The target is an NYN domain-containing protein from Acidobacteriota.

Target sequence: MRCAVFIDGNNIFHSARQLGYDVDYSRLLALLVGRDRELLRAFFYTGVDETADRQRGFLHWMRRNGFRVVQKPVKQERDGTRRARLEVEITTDMMNYADKVDLIILVSGDEDFAYPLQTLAQNGVRVEVAGFRSAMANKVMDAADRYIELDQLAERFRKEGGLDDEADEYREKL

Starting binder: SNEDEEGMTSYELRARAVNAAYDEAGEEYGIADEEIDDIEAEKQWFNENGERVFRMKISLKDADEPMYLDIT

A model of the two together, with the target as the first chain:
Amino acid sequence: MRCAVFIDGNNIFHSARQLGYDVDYSRLLALLVGRDRELLRAFFYTGVDETADRQRGFLHWMRRNGFRVVQKPVKQERDGTRRARLEVEITTDMMNYADKVDLIILVSGDEDFAYPLQTLAQNGVRVEVAGFRSAMANKVMDAADRYIELDQLAERFRKEGGLDDEADEYREKL
Amino acid sequence: SNEDEEGMTSYELRARAVNAAYDEAGEEYGIADEEIDDIEAEKQWFNENGERVFRMKISLKDADEPMYLDIT
Repeated sequence: MRCAVFIDGNNIFHSARQLGYDVDYSRLLALLVGRDRELLRAFFYTGVDETADRQRGFLHWMRRNGFRVVQKPVKQERDGTRRARLEVEITTDMMNYADKVDLIILVSGDEDFAYPLQTLAQNGVRVEVAGFRSAMANKVMDAADRYIELDQLAERFRKEGGLDDEADEYREKL
Repeated sequence: SNEDEEGMTSYELRARAVNAAYDEAGEEYGIADEEIDDIEAEKQWFNENGERVFRMKISLKDADEPMYLDIT
């Protein structure tokens, strides 16, 4: 079974931090793909602050370890929040892979993915969704053929040694 | 495959090939990691010696045409 994995970095980073840890994305990828599947591509999507040197080092590591990094500059909103919305990029890439794979794994719970996932399933692609319970929209979970709840699997993919490395990808400048 | 490849998942093999492609691009062609937009394992096969070969497609930020490296 050939698969592609699409990781919504913003969604997963915030959820893991609320639970007190950072994610080891290579271990997460290993958990989701398993030994019986052939991985064609793994994508990692994130907003970037161009002044954040630690985030740059993290994303460089991701690229060297087999992830296609798709990044978008964060924009400052009038309410002071800084966000990059990557749902269009993620959806576009999933649709481009729909006829190349047997399985699409989305790592996100954002409700905006419900319609894309339904479309993939209608076109005969198996869809799995992984995410944290608190950040998983019901209609996203319902659109998938399988929901992988990460909450109880943390020991399989949590980063050892603390929170510092993952916290720097959005905010800190060195 | 040899004993080092036994027990490796497809993503681990691909990740190793990607990292090796970055190394070769730097060492043999003088291409810094920052000049590279993407590296994709376009296809794989086994050569006459039974070694796994990855054809890596390297897209450069400032060039229109990709380069290709075969990684064993």

Every structure and binding effect here is a model's prediction, and experiments might show something different.

## Mutant 1: E28D

We begin with E28D, in the binder's first helix, which is predicted to be neutral. Neither acid keeps a steady hold on the target. Elsewhere, binder R14 loses its hydrogen bond to the backbone of target L40, at no apparent cost. We keep the starting binder as the working design.

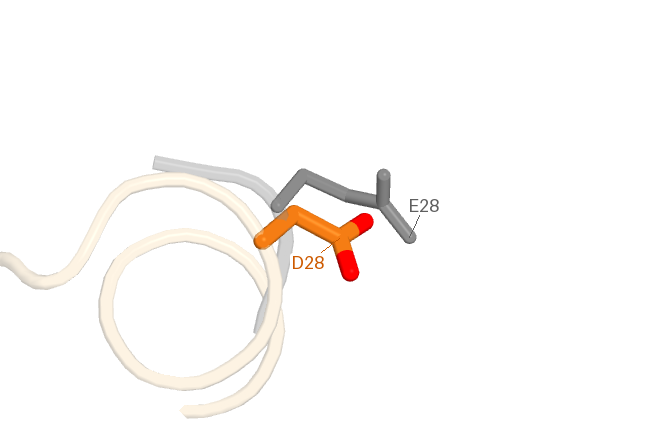
E28D, with no target residue near enough to draw; close-ups show old side chains in gray, new ones in orange and target residues in blue. Throughout, dashed lines are the polar contacts of just the one model drawn; the text counts only contacts that most of the models share.

## Mutant 2: I39E

With I39E, in the binder's first strand, the modelled interaction gets much weaker. Isoleucine only grazes target R41, and glutamate only grazes R41, R63 and F67. Binder D37 loses its salt bridge to target R68, though D38 gains one. These shifts hardly explain so large a drop; perhaps the strand needs a hydrophobic residue here to hold its shape.

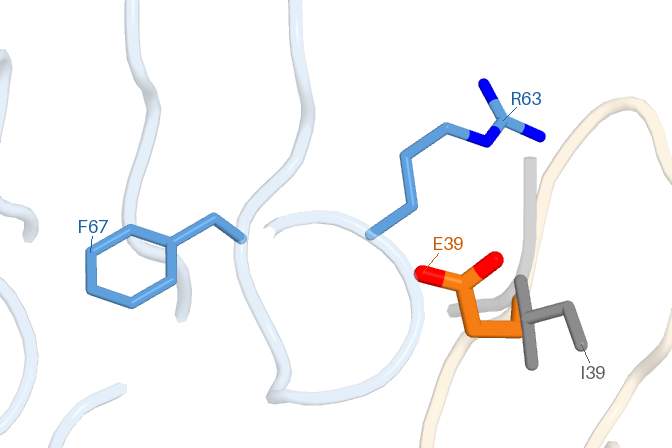
I39E, shown with target R63 and F67.

## Mutant 3: E40G

One step along the strand, E40G is predicted to be harmless. The glutamate lies against target R41 and forms a salt bridge with it. Glycine gives up both, while binder I39 gains a backbone hydrogen bond to R41. The salt bridge appears dispensable, but the working design stays as it is.

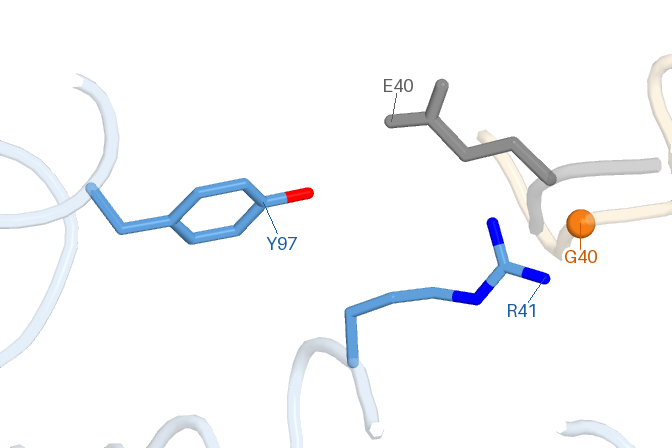
E40G, shown with target R41 and Y97.

## Mutant 4: T9Y and D33N

Now we pair two loop mutations, T9Y and D33N, and the predicted effect is negative. Tyrosine keeps threonine's contact with target R35 and adds a hydrogen bond. Asparagine still rests against target H60, but lacks aspartate's hydrogen bond to it and salt bridge to target R64. The lost charge is a plausible cause, although we cannot separate the two mutations.

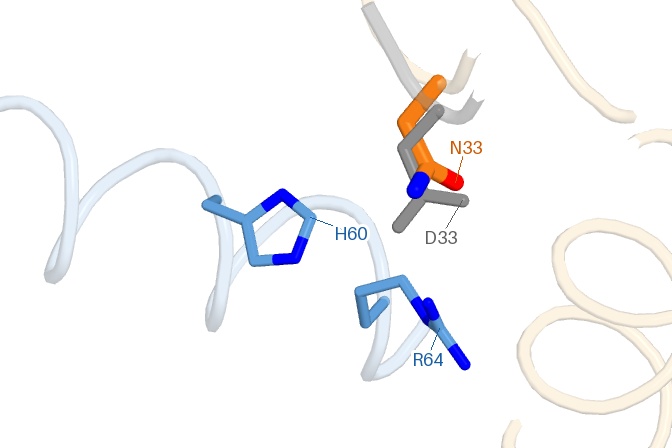
D33N, shown with target H60 and R64.

## Mutant 5: R14E

Reversing a charge in the first helix, R14E is predicted to be strongly deleterious. Arginine donates a hydrogen bond to the backbone of target L40; with glutamate, the binder can no longer be placed reliably. Mutant 1 loses that bond harmlessly, so the trouble may be the acid itself, which would be poorly suited to facing backbone carbonyls.

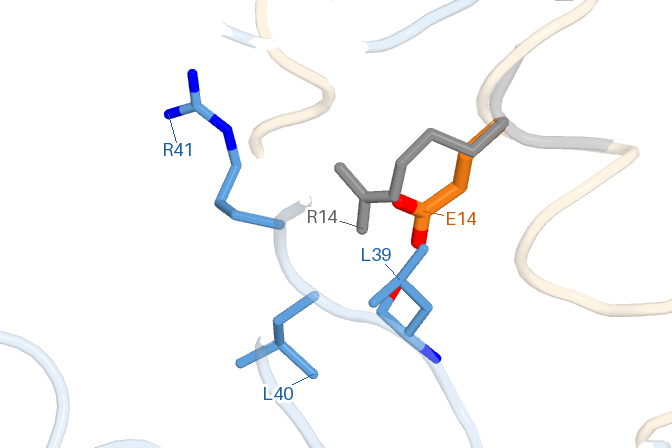
R14E laid onto the earlier design's pose, with target L39, L40 and R41.

## Mutant 6: Y22E and D23Q

Farther along that helix, Y22E with D23Q makes the modelled interaction far weaker. In the working design, Y22 lies against target R63 and R64, and D23 forms a salt bridge with R64. The mutant has no dependable bound position. Losing both the ring and the ion pair may unsettle this patch, but each mutation's share is unknown.

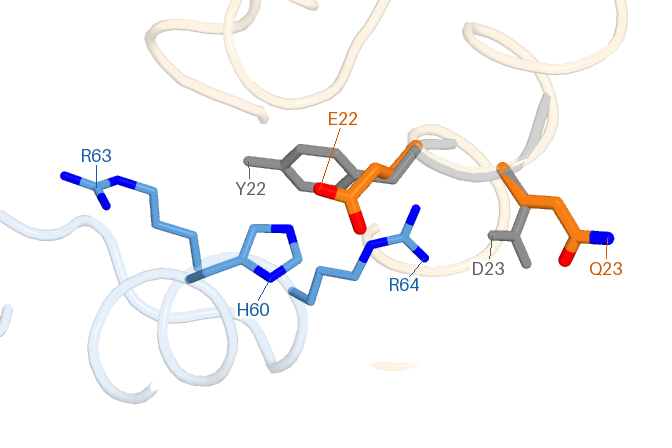
Y22E and D23Q laid onto the earlier design's pose, with target H60, R63 and R64.

## Mutant 7: A15I and D38S

A15I in the helix and D38S in the strand are together predicted to be harmful. Isoleucine presses against target N65 and G66, which alanine only brushes, but binder Y11 and V18 lose contact with target A30 and G66, respectively. Serine gives up aspartate's salt bridge to target R41 and its contact with R68. Either crowding or the lost strand contacts could be responsible.

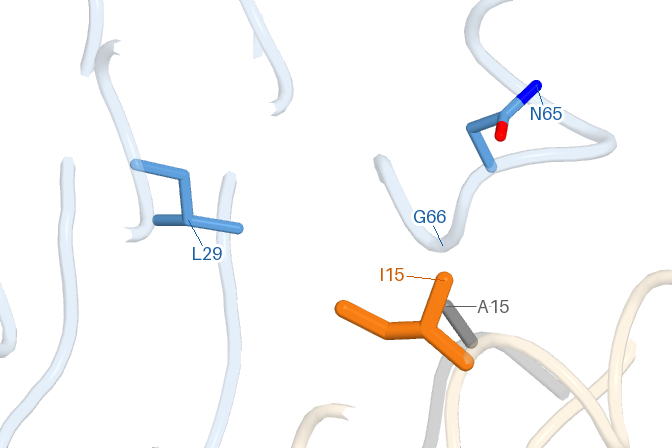
A15I, shown with target L29, N65 and G66.

## Mutant 8: Y22G

For Y22G alone, the predicted effect is negative. The ring that covers target R63 and R64 is gone, leaving only a faint contact with R64. New contacts from binder V18 and N19 to R64 do not make up for it. Tyrosine probably provides a useful surface for the long arginine side chains, and glycine may also loosen the helix.

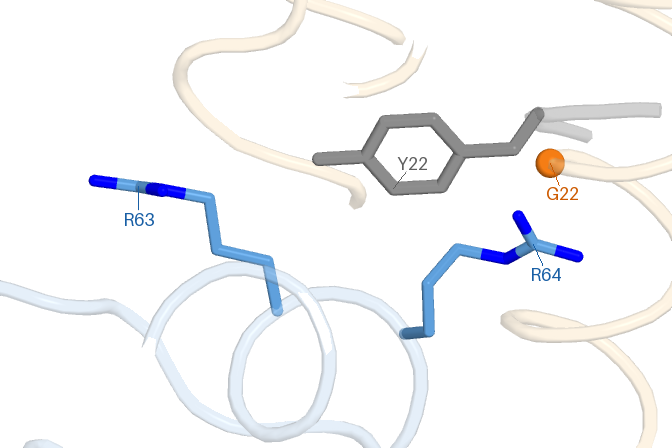
Y22G, shown with target R63 and R64.

## Mutant 9: R14Y

Back in the middle of the helix, we try R14Y, and the modelled interaction gets stronger. Arginine's hydrogen bond to the target L40 backbone gives way to a ring lying against target G66. Binder Y11 also gains hydrogen bonds to target S26 and the N65 backbone. Glycine leaves room for a flat ring, which may seat the helix better. This becomes the working design.

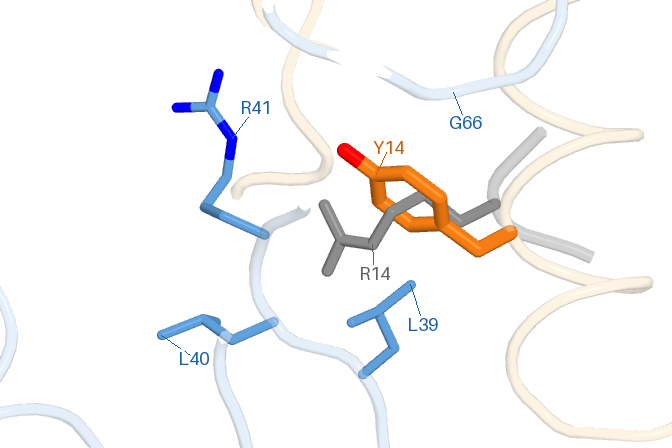
R14Y, shown with target L39, L40, R41 and G66.

## Mutant 10: Q44E

Q44E, in the first strand, is predicted to be neutral. Glutamine hydrogen-bonds to target E38, whereas glutamate puts a like charge beside it. We might expect repulsion to cost something, and the contacts do not show why it is tolerated. The working design keeps Q44.

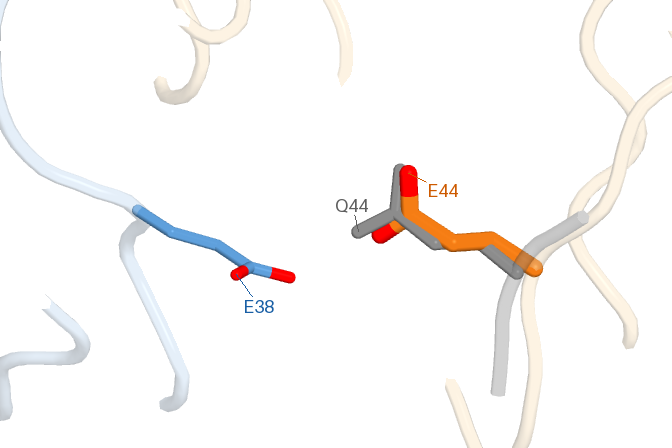
Q44E, shown with target E38.

## Mutant 11: D38Y

With D38Y in the strand, the modelled interaction stays about the same. Tyrosine keeps aspartate's contact with target R68 but loses the salt bridge to R41. Binder D37 lets go of R68, while binder E40 pairs with it and binder A41 gains a backbone hydrogen bond to target R41. Gains and losses seem to balance, and we retain D38.

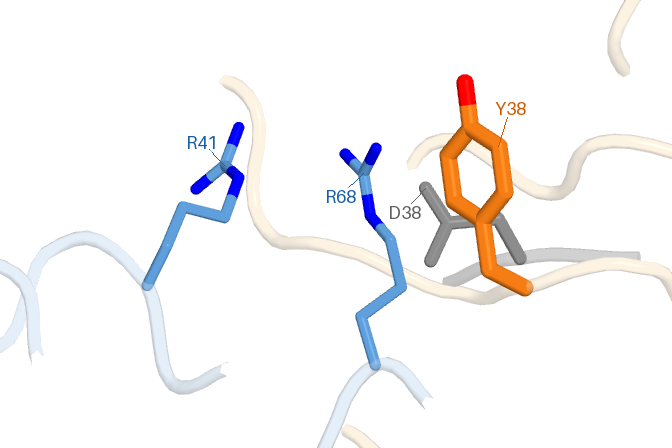
D38Y, shown with target R41 and R68.

## Mutant 12: E3A and I39E

Combining E3A, in the opening loop, with I39E is predicted to be very harmful. Alanine removes a salt bridge to target R35. Binder E39 now forms a salt bridge with target R63 and a backbone hydrogen bond to R41, but binder D37 again loses its salt bridge to R68. Given mutant 2, I39E is the likelier cause, despite its appealing new contacts.

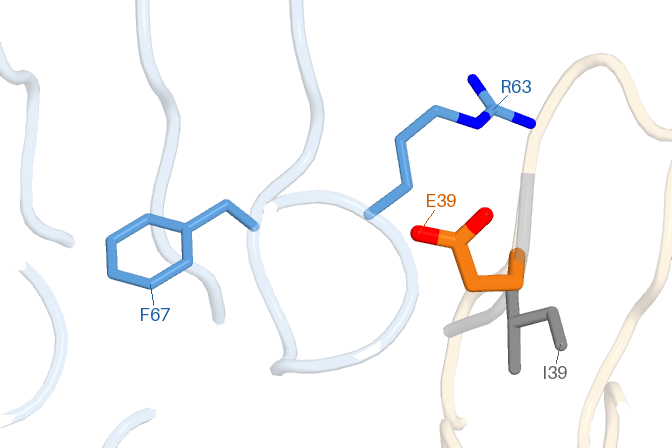
I39E, shown with target R63 and F67.

## Mutant 13: Y11M and D33E

Take Y11M in the helix with D33E in a loop, and the predicted effect is strongly negative. Y11 sits against target S26, L29, A30 and L39, with hydrogen bonds to S26 and the N65 backbone; D33 engages target H60 and R64. Neither replacement holds a steady contact, and the binder shifts position. Both sites may be anchors, though this pair cannot tell us which matters more.

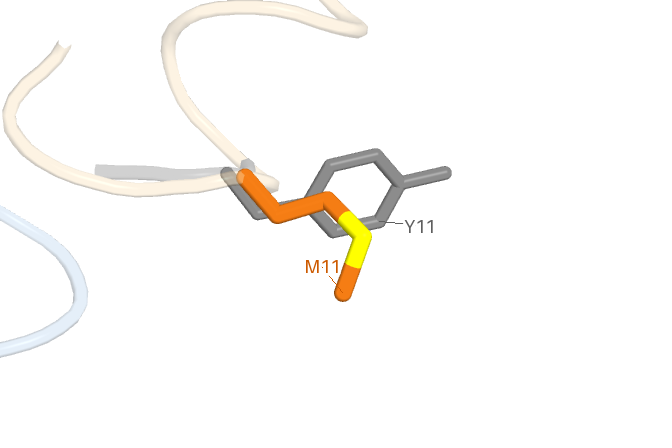
Y11M with the old binder laid onto the new pose; no target residue is near enough to draw.

## Mutant 14: D38P

In the strand, D38P is predicted to be deleterious. Proline loses aspartate's contacts with target R41 and R68, and neighbouring binder D37 loses its backbone hydrogen bond and salt bridge to R68. Tyrosine is tolerated here despite similar losses at D37, so the difference may be proline's constrained backbone or its failure to reach R68.

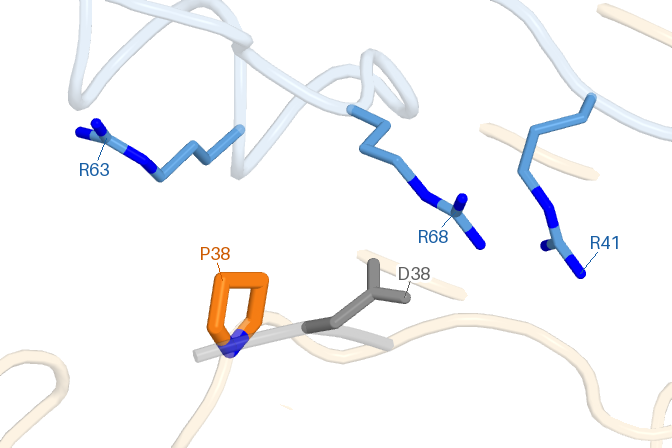
D38P, shown with target R41, R63 and R68.

## Mutant 15: T9S and E40Y

Together, T9S in the opening loop and E40Y in the strand are predicted to be beneficial. Where threonine skims target G34 and R35, serine settles against A30, and binder S10 gains hydrogen bonds to the G34 and R35 backbones. Tyrosine trades the salt bridge with target R41 for close contact with both L40 and R41. A closer loop, a broader nonpolar surface or both may account for the gain. We carry both mutations into the working design.

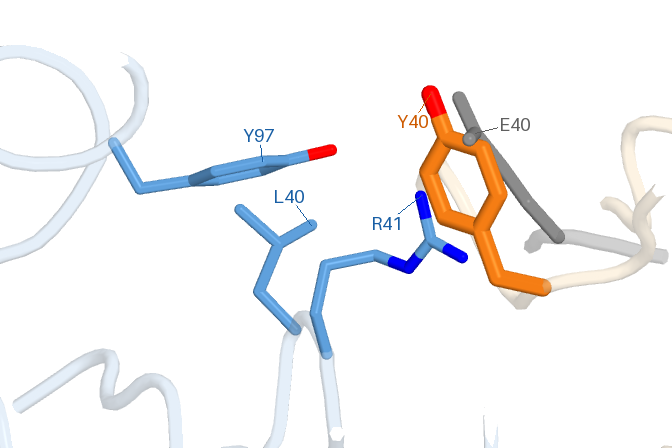
E40Y, shown with target L40, R41 and Y97.

## Mutant 16: D38E

When D38E lengthens the strand's acid, the modelled interaction gets weaker. Both acids form salt bridges with target R41 and R68, and binder R52 gains one with target E38. However, binder Y14 loses the contact and hydrogen bond it now makes with target L40, and binder S10 loses its bond to the R35 backbone. The longer side chain may nudge the binder out of place. We keep aspartate.

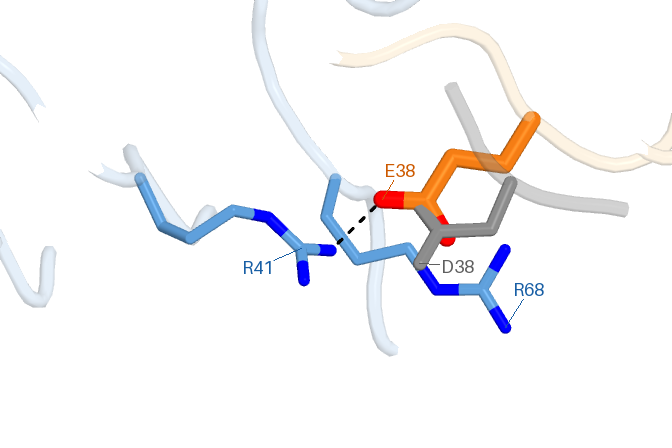
D38E, shown with target R41 and R68.

## What the predictions favor

The best design overall is mutant 15, carrying T9S, R14Y and E40Y. It is predicted to bind far better than the start, with a confidently modelled interface.

Final binder: SNEDEEGMSSYELYARAVNAAYDEAGEEYGIADEEIDDIYAEKQWFNENGERVFRMKISLKDADEPMYLDIT

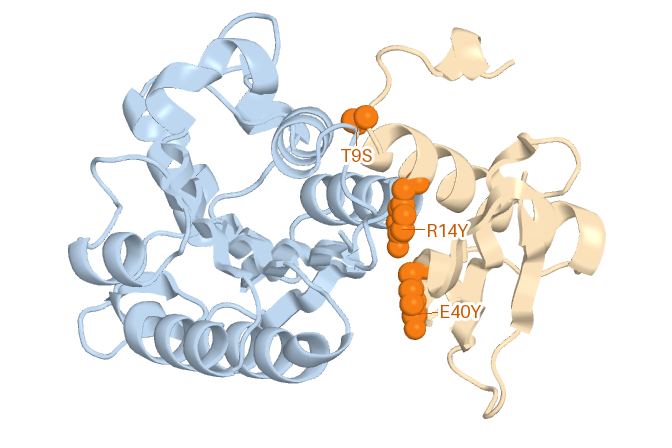
The final complex, with the target in pale blue, the binder in pale orange and side chains that differ from the start as orange spheres.

The predictions favor aromatic rings along the binder's first helix: Y11 against target L29, A30 and F67, Y14 against L39, L40 and G66, and Y22 across R63 and R64. Of these, Y11 and Y14 also use hydrogen bonds. A small S9 and an aromatic Y40 are favored as a pair.

Around the rings, the target's arginines are met by short acids: binder D23 and D33 at R64, D37 at R68, and D38 at R41 and R68. The evidence for D23 and D33 comes only from paired mutations, D37 is never varied, and position 38 also accepts tyrosine.

The predictions argue against glutamate at binder positions 14, 38 and 39, proline at 38 and glycine at 22. Keep I39, even though it scarcely meets the target. However rich in arginine this surface is, an added acid or salt bridge does not guarantee stronger predicted binding.